# Side-chain replacements at a nanobody interface with a PadR family regulator

The starting design was a 116-residue nanobody (VHH) modelled against a PadR family transcriptional regulator from Bacillota. All structures and changes in binding described here were computed, not measured.

Target sequence: MIDTQLMKGILEGCVLSVIAEHETYGYEILQRLTESGFTELGEGTMYPVLTRLEKNGCIQCRKEKSPLGPIRKYYSVTDAGAKHLKEFCESYKSITESAKKILKMEE

Starting design: EVQLVESGGGLVQPGRSLTLSCAASGFTVSYYDVGWYRQAPGKQRELVAAIDRTDIDYADSVKGRFTISRDNAKNSIYLQMNSLRPEDTALYYCAAHREFDDEEYWGQGTQVTVSS

Predicted structure:
Amino acid sequence: MIDTQLMKGILEGCVLSVIAEHETYGYEILQRLTESGFTELGEGTMYPVLTRLEKNGCIQCRKEKSPLGPIRKYYSVTDAGAKHLKEFCESYKSITESAKKILKMEE
Amino acid sequence: EVQLVESGGGLVQPGRSLTLSCAASGFTVSYYDVGWYRQAPGKQRELVAAIDRTDIDYADSVKGRFTISRDNAKNSIYLQMNSLRPEDTALYYCAAHREFDDEEYWGQGTQVTVSS
């Protein structure tokens, strides 16, 4: 069970990483994160993350209309998003290394 | 249980206006992509207007004439239809879909007929 505050700190980067692999959509993103061990993910958790990534220009959305059903939304990473992801990964490495020292965790 | 109930349809003359309402129960509309669809006799169902997390979309045939809105406090979706034309005659459906699952919900529809 992952601490909610800890998860919020890393989820945006993980979502961005999933989108950066290939163009994808919300259901697939949720499945990918769940398969990787994230639990209790749902609309209330995912909706703000996608909104923030779009608002910040890190992802872009292509809408596919269908006469038989709702609009399907597909996401892909932008150049700014790819740069942000790289910076996130570097920050994550730095923060975890520092935290391991204070938390007295093994290498 | 999720339910969508449309109302406000009817017979109107060309050039007049109608407001359609869709009352949602069993879910909170603010987390859903919501929209209005219509199906005329002998035609495929088509998107009229939709609201999602970031945007409002309209079919080209209704831009400037129709306005979709969402009232989260009333858990309701509206379609203001102005300058109605005979080709707007159709059964109008309200629909809701969550981006993060495969389920979609539809109302039973409300008939709009535009005729002299």
């Amino acid at each position: 069970m992952i601490d909610t505050q800890l998860m919020k700190g890393i989820l945006e980067g993980c979502v961005l990483s999933v989108i950066a692999e290939h163009e994808t959509y919300g259901y697939e993103i949720l499945q990918r994160l769940t398969e990787s061990g994230f639990t209790e993910l749902g609309e209330g958790t995912m909706y703000p993350v996608l909104t923030r990534l779009e608002k910040n220009g890190c992802i872009q959305c292509r809408k596919e209309k269908s006469p038989l059903g709702p609009i399907r939304k597909y996401y892909s990473v932008t150049d700014a998003g790819a740069k942000h992801l790289k910076e996130f990964c570097e920050s994550y490495k730095s923060i975890t290394e520092s935290a391991k020292k204070i938390l007295k965790m093994e290498e | 249980e999720v339910q969508l109930v449309e109302s406000g349809g009817g017979l109107v003359q060309p050039g007049r206006s109608l407001t359609l309402s869709c009352a949602a129960s069993g879910f909170t509309v603010s987390y859903y992509d919501v929209g209005w669809y219509r199906q005329a006799p002998g035609k495929q169902r088509e998107l009229v207007a939709a609201i999602d997390r970031t945007d409002i979309d309209y079919a080209d045939s209704v831009k400037g004439r129709f306005t979709i809105s969402r009232d989260n406090a009333k858990n309701s979706i509206y379609l203001q239809m102005n300058s109605l034309r005979p080709e707007d005659t159709a059964l109008y459906y309200c629909a809701a879909h969550r981006e993060f699952d495969d389920e979609e919900y539809w109302g039973q529809g409300t008939q709009v007929t535009v005729s002299s």

Residues are numbered sequentially along each chain, without an antibody numbering scheme. The binder's Asp33, Asp52, Asp55, Asp57 and Glu99 formed an acidic surface facing target Lys63 and Lys73. Binder Tyr31, Arg53 and Phe100, one from each complementarity-determining region (CDR), lay against the target's helices, while the framework met the target loop from Pro67 to Ile71. Each variant was built on and compared with the best design so far, termed the incumbent.

## 1. D52Y and E99Y

Binder Asp52 in CDR2 formed salt bridges with target Lys63 and Lys73. Binder Glu99 in CDR3 also paired with Lys73 and hydrogen-bonded to target Tyr75. With tyrosine at both positions, the variant was predicted to bind far worse. It could not be placed reliably on the target, perhaps because both lysines had lost acidic partners.

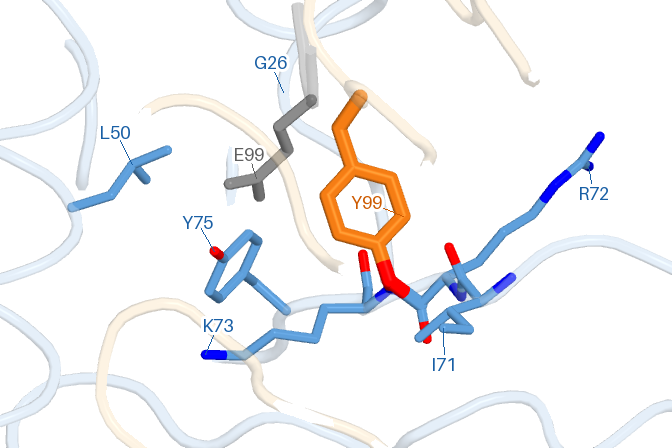
E99Y is shown near target Lys73 and Tyr75, with the old side chain gray, the new one orange and target residues blue. Each close-up shows one of several predicted models, with close polar atoms joined by dashes; the text counts only contacts that most of the models share.

## 2. D57L and D102G

Binder Asp57 in CDR2 paired with target Lys63, and Asp102 in CDR3 rested against target Tyr27. The predicted outcome of replacing both was essentially unchanged affinity, so the starting design stayed. Leucine reached target Ile71, while glycine made no lasting contact. The new nonpolar packing may have offset the losses.

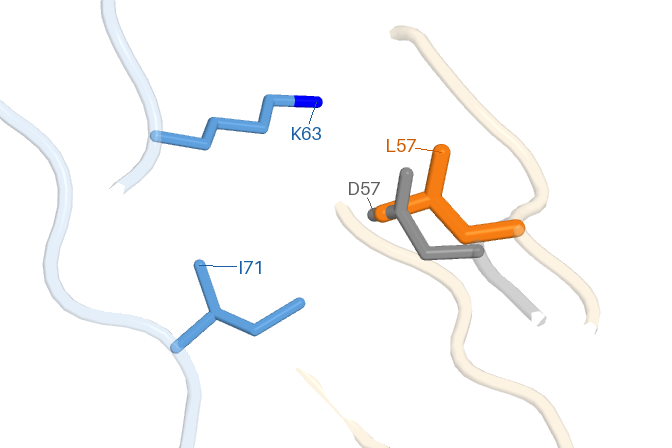
D57L is shown with target Lys63 and Ile71.

## 3. D57W and D101V

The binder's Asp57, partner of target Lys63, became tryptophan, and its Asp101, which only grazed target Tyr27, became valine. The pair was a predicted winner for binding and became the incumbent. Tryptophan lay against target Lys65, while valine remained marginal. An indole ring can cover the hydrocarbon stem of a lysine, a plausible source of the gain, although neither replacement was tested alone.

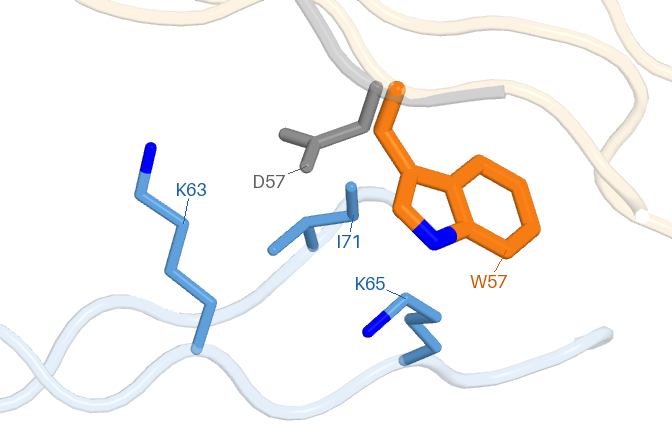
D57W is shown with target Lys63, Lys65 and Ile71.

## 4. Y32D and F100D

Binder Tyr32 in CDR1 scarcely reached the target, whereas Phe100 in CDR3 nestled among target Gly26, Leu30, Glu43, Met46, Tyr47 and Leu50. Aspartate at both positions reduced predicted binding relative to the incumbent. Both carboxylates lay near target Glu43, and most of the phenylalanine's packing vanished. Charge repulsion and a vacated hydrophobic pocket probably both contributed.

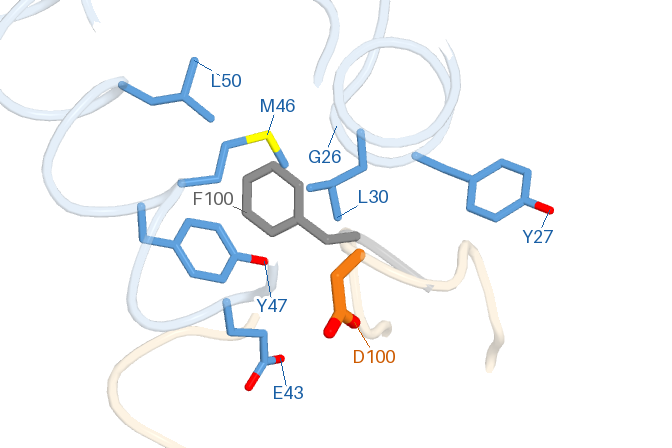
F100D is shown among target Leu30, Glu43, Met46, Tyr47 and Leu50.

## 5. R53G

In the incumbent, Arg53 of CDR2 lay against target Tyr47 and Thr51, hydrogen-bonding to the latter. The glycine variant was expected to bind worse. Position 53 lost its hold, and the salt bridge from binder Asp33 to target Lys73 also disappeared, suggesting that this side chain helped seat the wider interface.

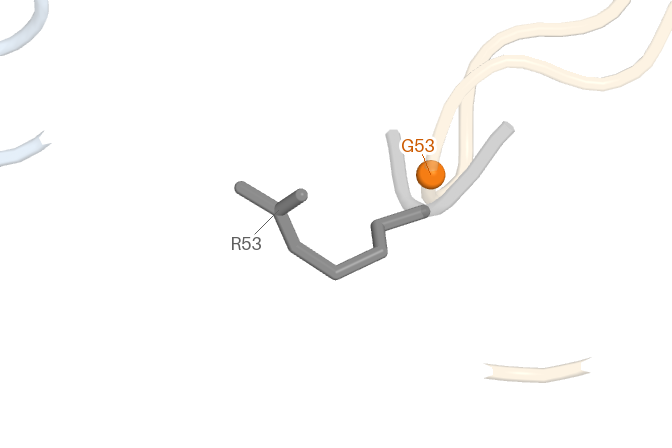
R53G is shown with the old binder superimposed on the new pose and no target residue near enough to draw.

## 6. R98E and E99A

These CDR3 neighbours each formed a salt bridge, Arg98 with target Glu43 and Glu99 with target Lys73. For the double replacement, the computed outcome was a large loss of affinity. No dependable pose emerged. Presenting an acid to Glu43 while withdrawing one from Lys73 presumably spoiled the charge match.

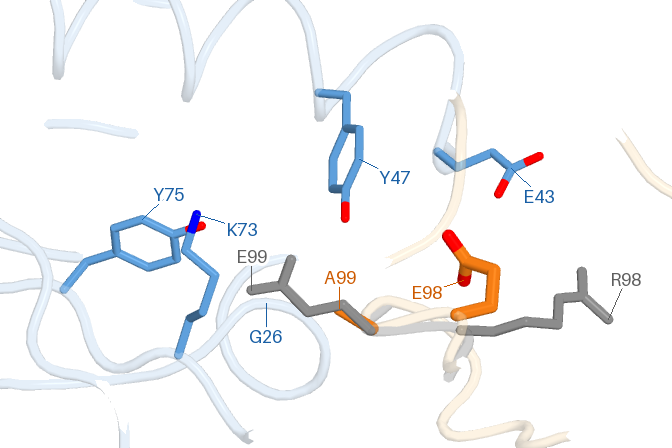
R98E and E99A are shown with target Glu43, Lys73 and Tyr75.

## 7. R53K

Lysine retained the positive charge of binder Arg53, which touched target Tyr47 and Thr51. The prediction made this replacement a loser for binding. Lysine kept the Tyr47 contact but left Thr51 and paired with target Glu43, and binder Asp33 again lost its salt bridge. Positive charge alone was apparently insufficient here.

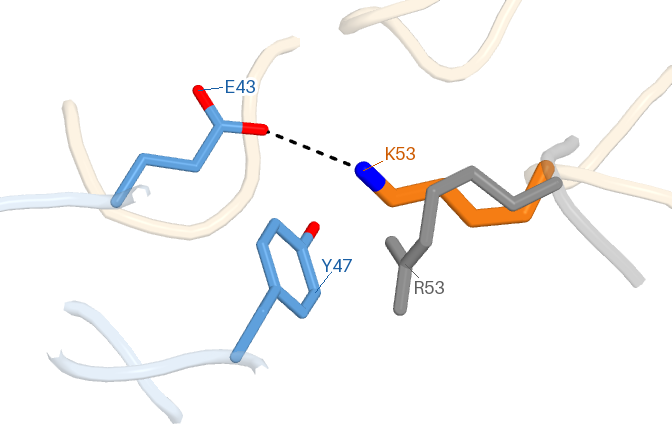
R53K is shown with target Glu43 and Tyr47, the old binder superimposed on the new pose.

## 8. Y31F and D52S

Binder Tyr31 in CDR1 contacted target Tyr47, and binder Asp52 paired with target Lys63. Their joint replacement sharply reduced predicted binding and left no trustworthy pose. Phenylalanine preserved the ring whereas serine removed a charge, making D52S the likelier cause on chemical grounds.

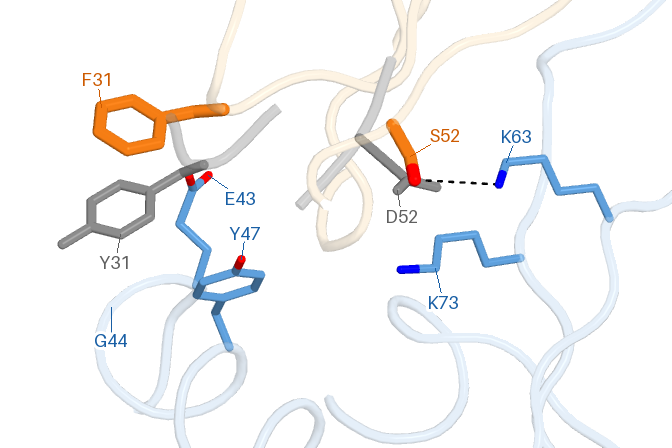
Y31F and D52S are shown with target Tyr47, Lys63 and Lys73.

## 9. D33E and R53Y

Binder Asp33 in CDR1 formed a salt bridge with target Lys73, while binder Arg53 engaged target Tyr47 and Thr51. The variant was modelled as binding worse. Glutamate lay against target Ile71 without the salt bridge, and tyrosine retained only packing against Thr51. The longer acid may have fitted poorly, though either replacement could explain the loss.

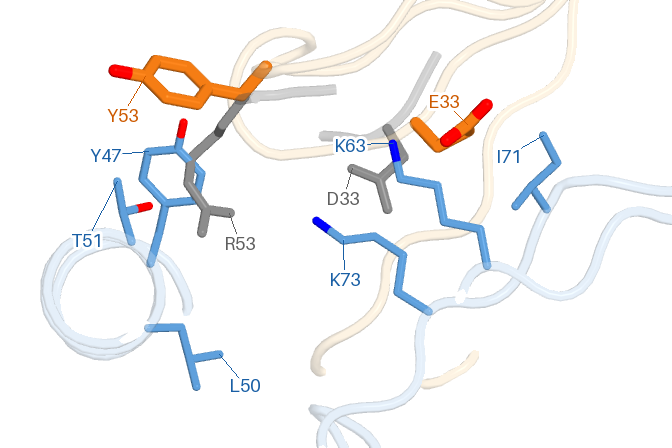
D33E and R53Y are shown with target Thr51, Ile71 and Lys73.

## 10. R98N

Binder Arg98, paired with target Glu43, was replaced by the shorter, neutral asparagine. The predicted outcome was a gain of affinity, and this variant became the incumbent. Asparagine hydrogen-bonded to Glu43, binder Tyr31 gained packing against target Glu43 and Pro48, and binder Tyr32 gained a backbone hydrogen bond to target Tyr47. A compact polar residue may have let CDR1 settle closer, outweighing the lost salt bridge.

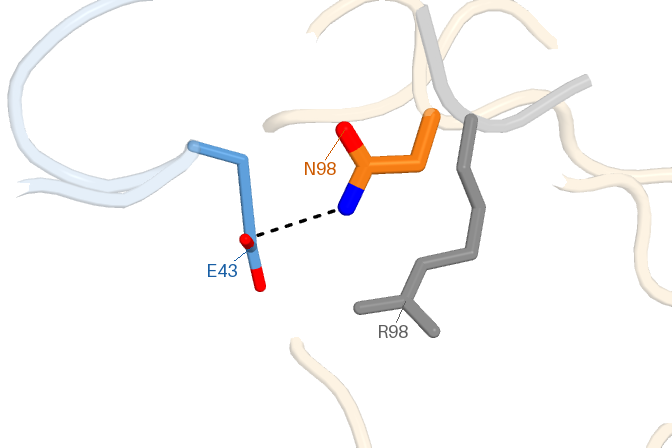
R98N is shown with target Glu43.

## 11. D33L and N98H

Binder Asp33 now hydrogen-bonded to target Tyr47 as well as pairing with Lys73, and binder Asn98 bonded to target Glu43. This combination was a heavy loser for predicted binding. Histidine preserved the bond to Glu43, but leucine merely rested against target Ile71 and Lys73. Leaving that lysine beside a nonpolar group was the more likely penalty.

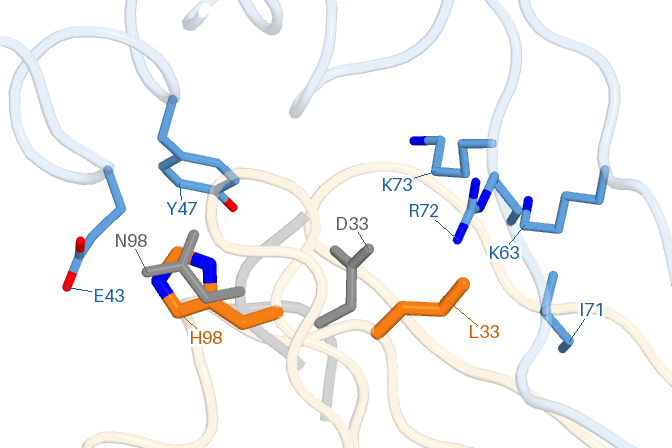
D33L and N98H are shown with target Glu43, Tyr47, Ile71 and Lys73.

## 12. Y31S

Binder Tyr31 spanned a helical patch comprising target Glu43, Gly44, Tyr47 and Pro48. Serine lowered computed binding relative to the incumbent. It still touched Glu43 and Tyr47 but not Gly44 or Pro48, suggesting that a broad ring covered this surface better than a small polar group.

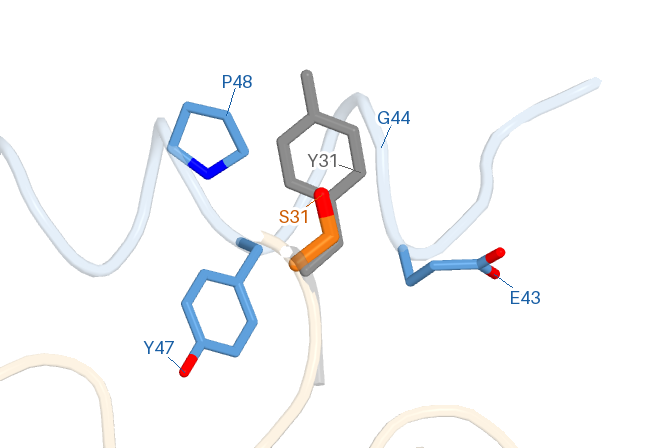
Y31S is shown with target Glu43, Gly44, Tyr47 and Pro48.

## 13. Y31F and V101M

Binder Tyr31, on that same patch, lost its hydroxyl, and binder Val101, which only brushed target Tyr27, became methionine. The variant was predicted to bind about equally and was not retained. Phenylalanine kept the ring's contacts, implying that the hydroxyl was dispensable. Methionine reached target Leu30, but binder Tyr32 and Asp33 lost their hydrogen bonds to target Tyr47, possibly cancelling any benefit.

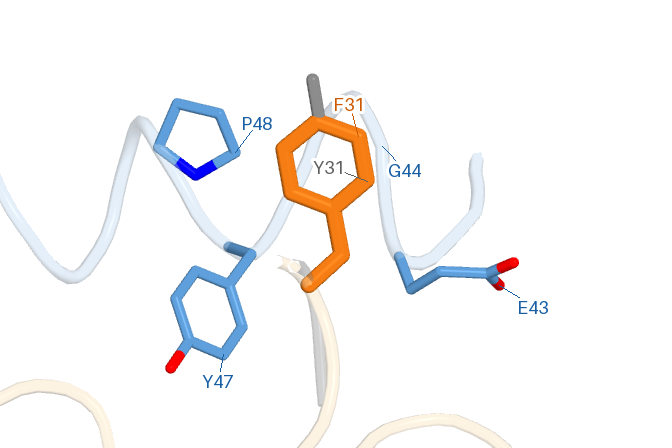
Y31F is shown with target Glu43, Gly44, Tyr47 and Pro48.

## 14. H97D and E99L

In CDR3, His97 rested on target Pro70, while Glu99 engaged target Lys73 and Tyr75 and shared a backbone hydrogen bond with target Tyr27. The modelled outcome was a large loss of affinity. Aspartate still touched Pro70. Leucine kept the backbone bond and met target Tyr47, but the interactions with Lys73 and Tyr75 were gone. The missing carboxylate probably mattered most, although H97D may have contributed.

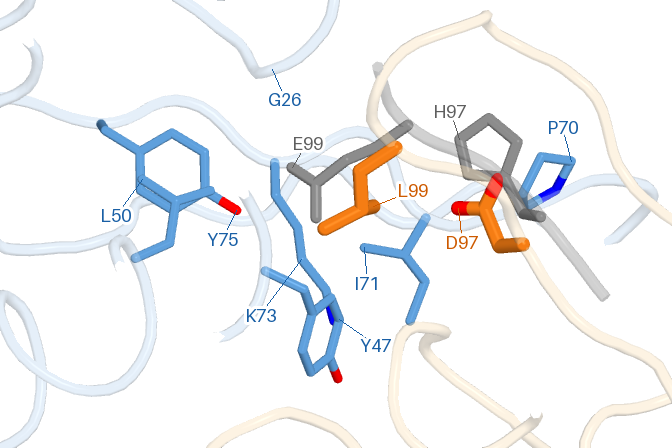
H97D and E99L are shown with target Tyr47, Pro70, Lys73 and Tyr75.

## 15. Y31F and R53H

Binder Tyr31 covered its helical patch. Binder Arg53 now touched target Tyr47, Leu50, Thr51 and Tyr75 and paired with target Glu54, but lay near the like-charged target Lys73. The variant was a winner for predicted binding and became the incumbent.

Phenylalanine reproduced the tyrosine's packing. Histidine hydrogen-bonded to both Glu54 and Lys73 and fitted against target Tyr47, Thr51, Cys61 and Tyr75, while binder Thr54 gained a bond to target Glu54. A largely neutral imidazole can both donate and accept hydrogen bonds, so it plausibly turned repulsion into a useful contact. R53H was not, however, tested alone.

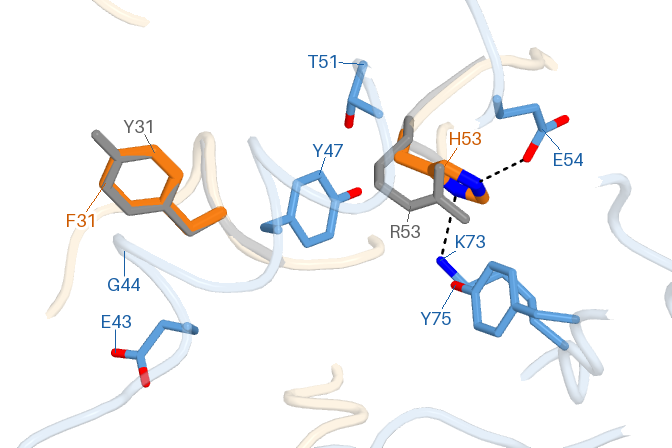
Y31F and R53H are shown with target Glu43, Tyr47, Glu54 and Lys73.

## 16. E99Y and D102E

Binder Glu99 still held target Lys73 and Tyr75, and binder Asp102 now paired with target Arg72. Replacing both greatly reduced predicted binding. The new glutamate preserved the Arg72 bridge, whereas tyrosine lay against target Ile71 and Lys73 without the former side-chain bonds. Aromatic packing seemed a poor substitute for charge at position 99.

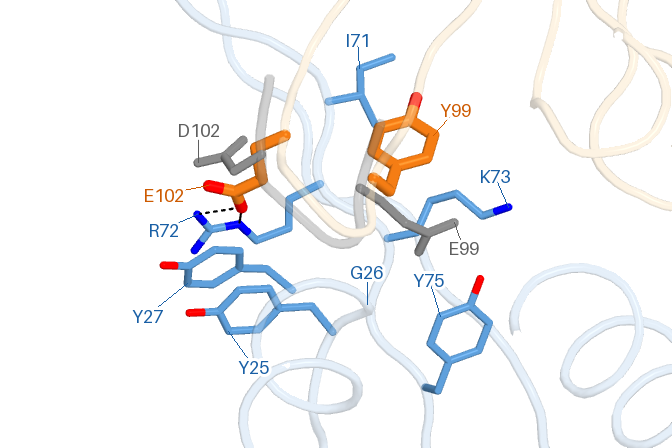
E99Y and D102E are shown with target Tyr27, Arg72, Lys73 and Tyr75.

## 17. H53R and W57D

Binder His53, bonded to target Glu54 and Lys73, and binder Trp57, lying on target Lys65 and Ile71, reverted to their starting identities. The variant was expected to bind worse. Salt bridges with target Glu54 and Lys63 returned, but arginine again sat near Lys73 and the tryptophan's packing was lost. The restored ion pairs apparently did not repay these combined costs.

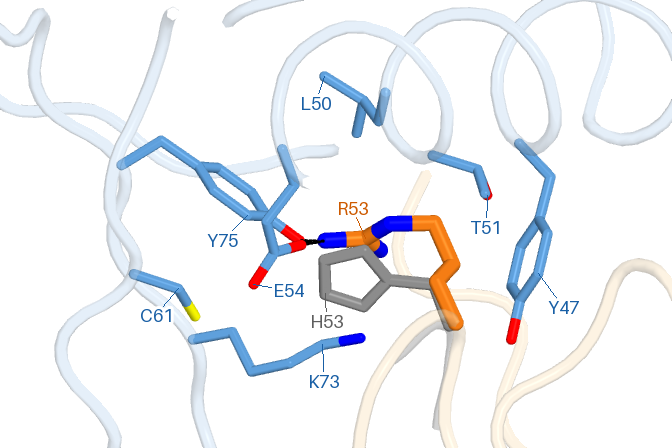
H53R is shown with target Tyr47, Glu54, Lys73 and Tyr75.

## 18. S30T and D33G

In CDR1, Ser30 only skimmed target Tyr47, whereas Asp33 hydrogen-bonded to it and paired with target Lys73. The predicted outcome was a large loss of affinity. Neither new residue kept a stable contact, and binder Phe31 and Tyr32 lost contacts too. Removing the aspartate probably loosened the loop, though its effect was not isolated.

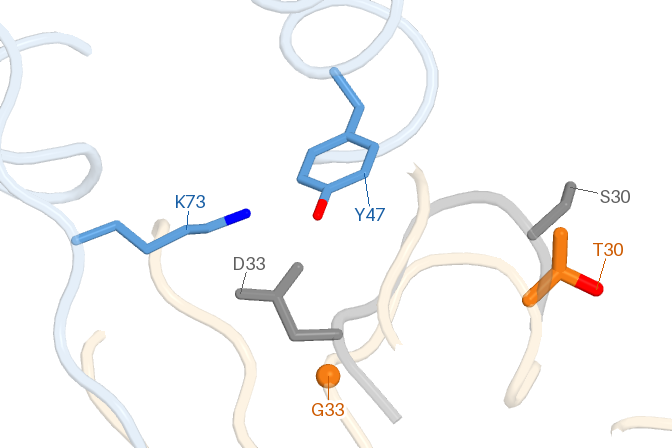
S30T and D33G are shown with target Tyr47 and Lys73.

## The final design and the target's preferences

Variant 15 was the best overall, carrying Y31F, R53H, D57W, R98N and D101V. It was predicted to bind far better than the starting design, and its interface was modelled with confidence.

Final design: EVQLVESGGGLVQPGRSLTLSCAASGFTVSFYDVGWYRQAPGKQRELVAAIDHTDIWYADSVKGRFTISRDNAKNSIYLQMNSLRPEDTALYYCAAHNEFVDEEYWGQGTQVTVSS

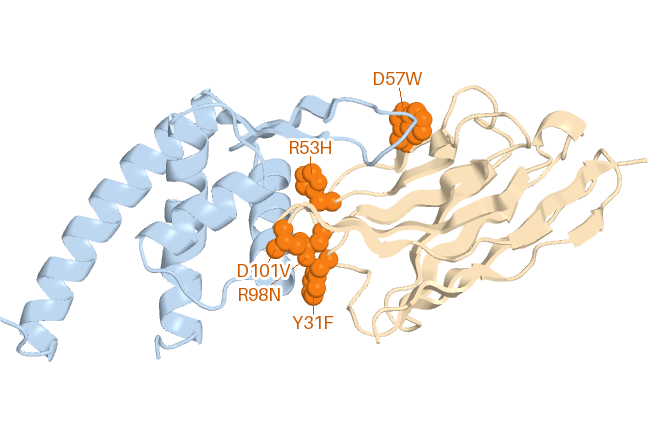
The final complex is shown with the target pale blue, the binder pale orange and side chains differing from the start as orange spheres.

The predictions favored a binder with Asp33, Asp52 and Glu99 facing target Lys63 and Lys73. Every variant that removed one of these charges fared far worse, although each carried a second replacement. Around this acidic core they favored rings: phenylalanine at 100 in the hydrophobic pocket, phenylalanine or tyrosine at 31 on the helix, histidine at 53 between target Glu54 and Lys73, and tryptophan at 57 against the target loop. At 98, asparagine was preferred to arginine beside target Glu43, while binder positions 101 and 102 appeared tolerant. The framework contacts went untested.

The predictions argued against trading the core acids for neutral side chains, shrinking position 31 to serine, placing glycine or lysine at 53, or bringing new carboxylates close to target Glu43.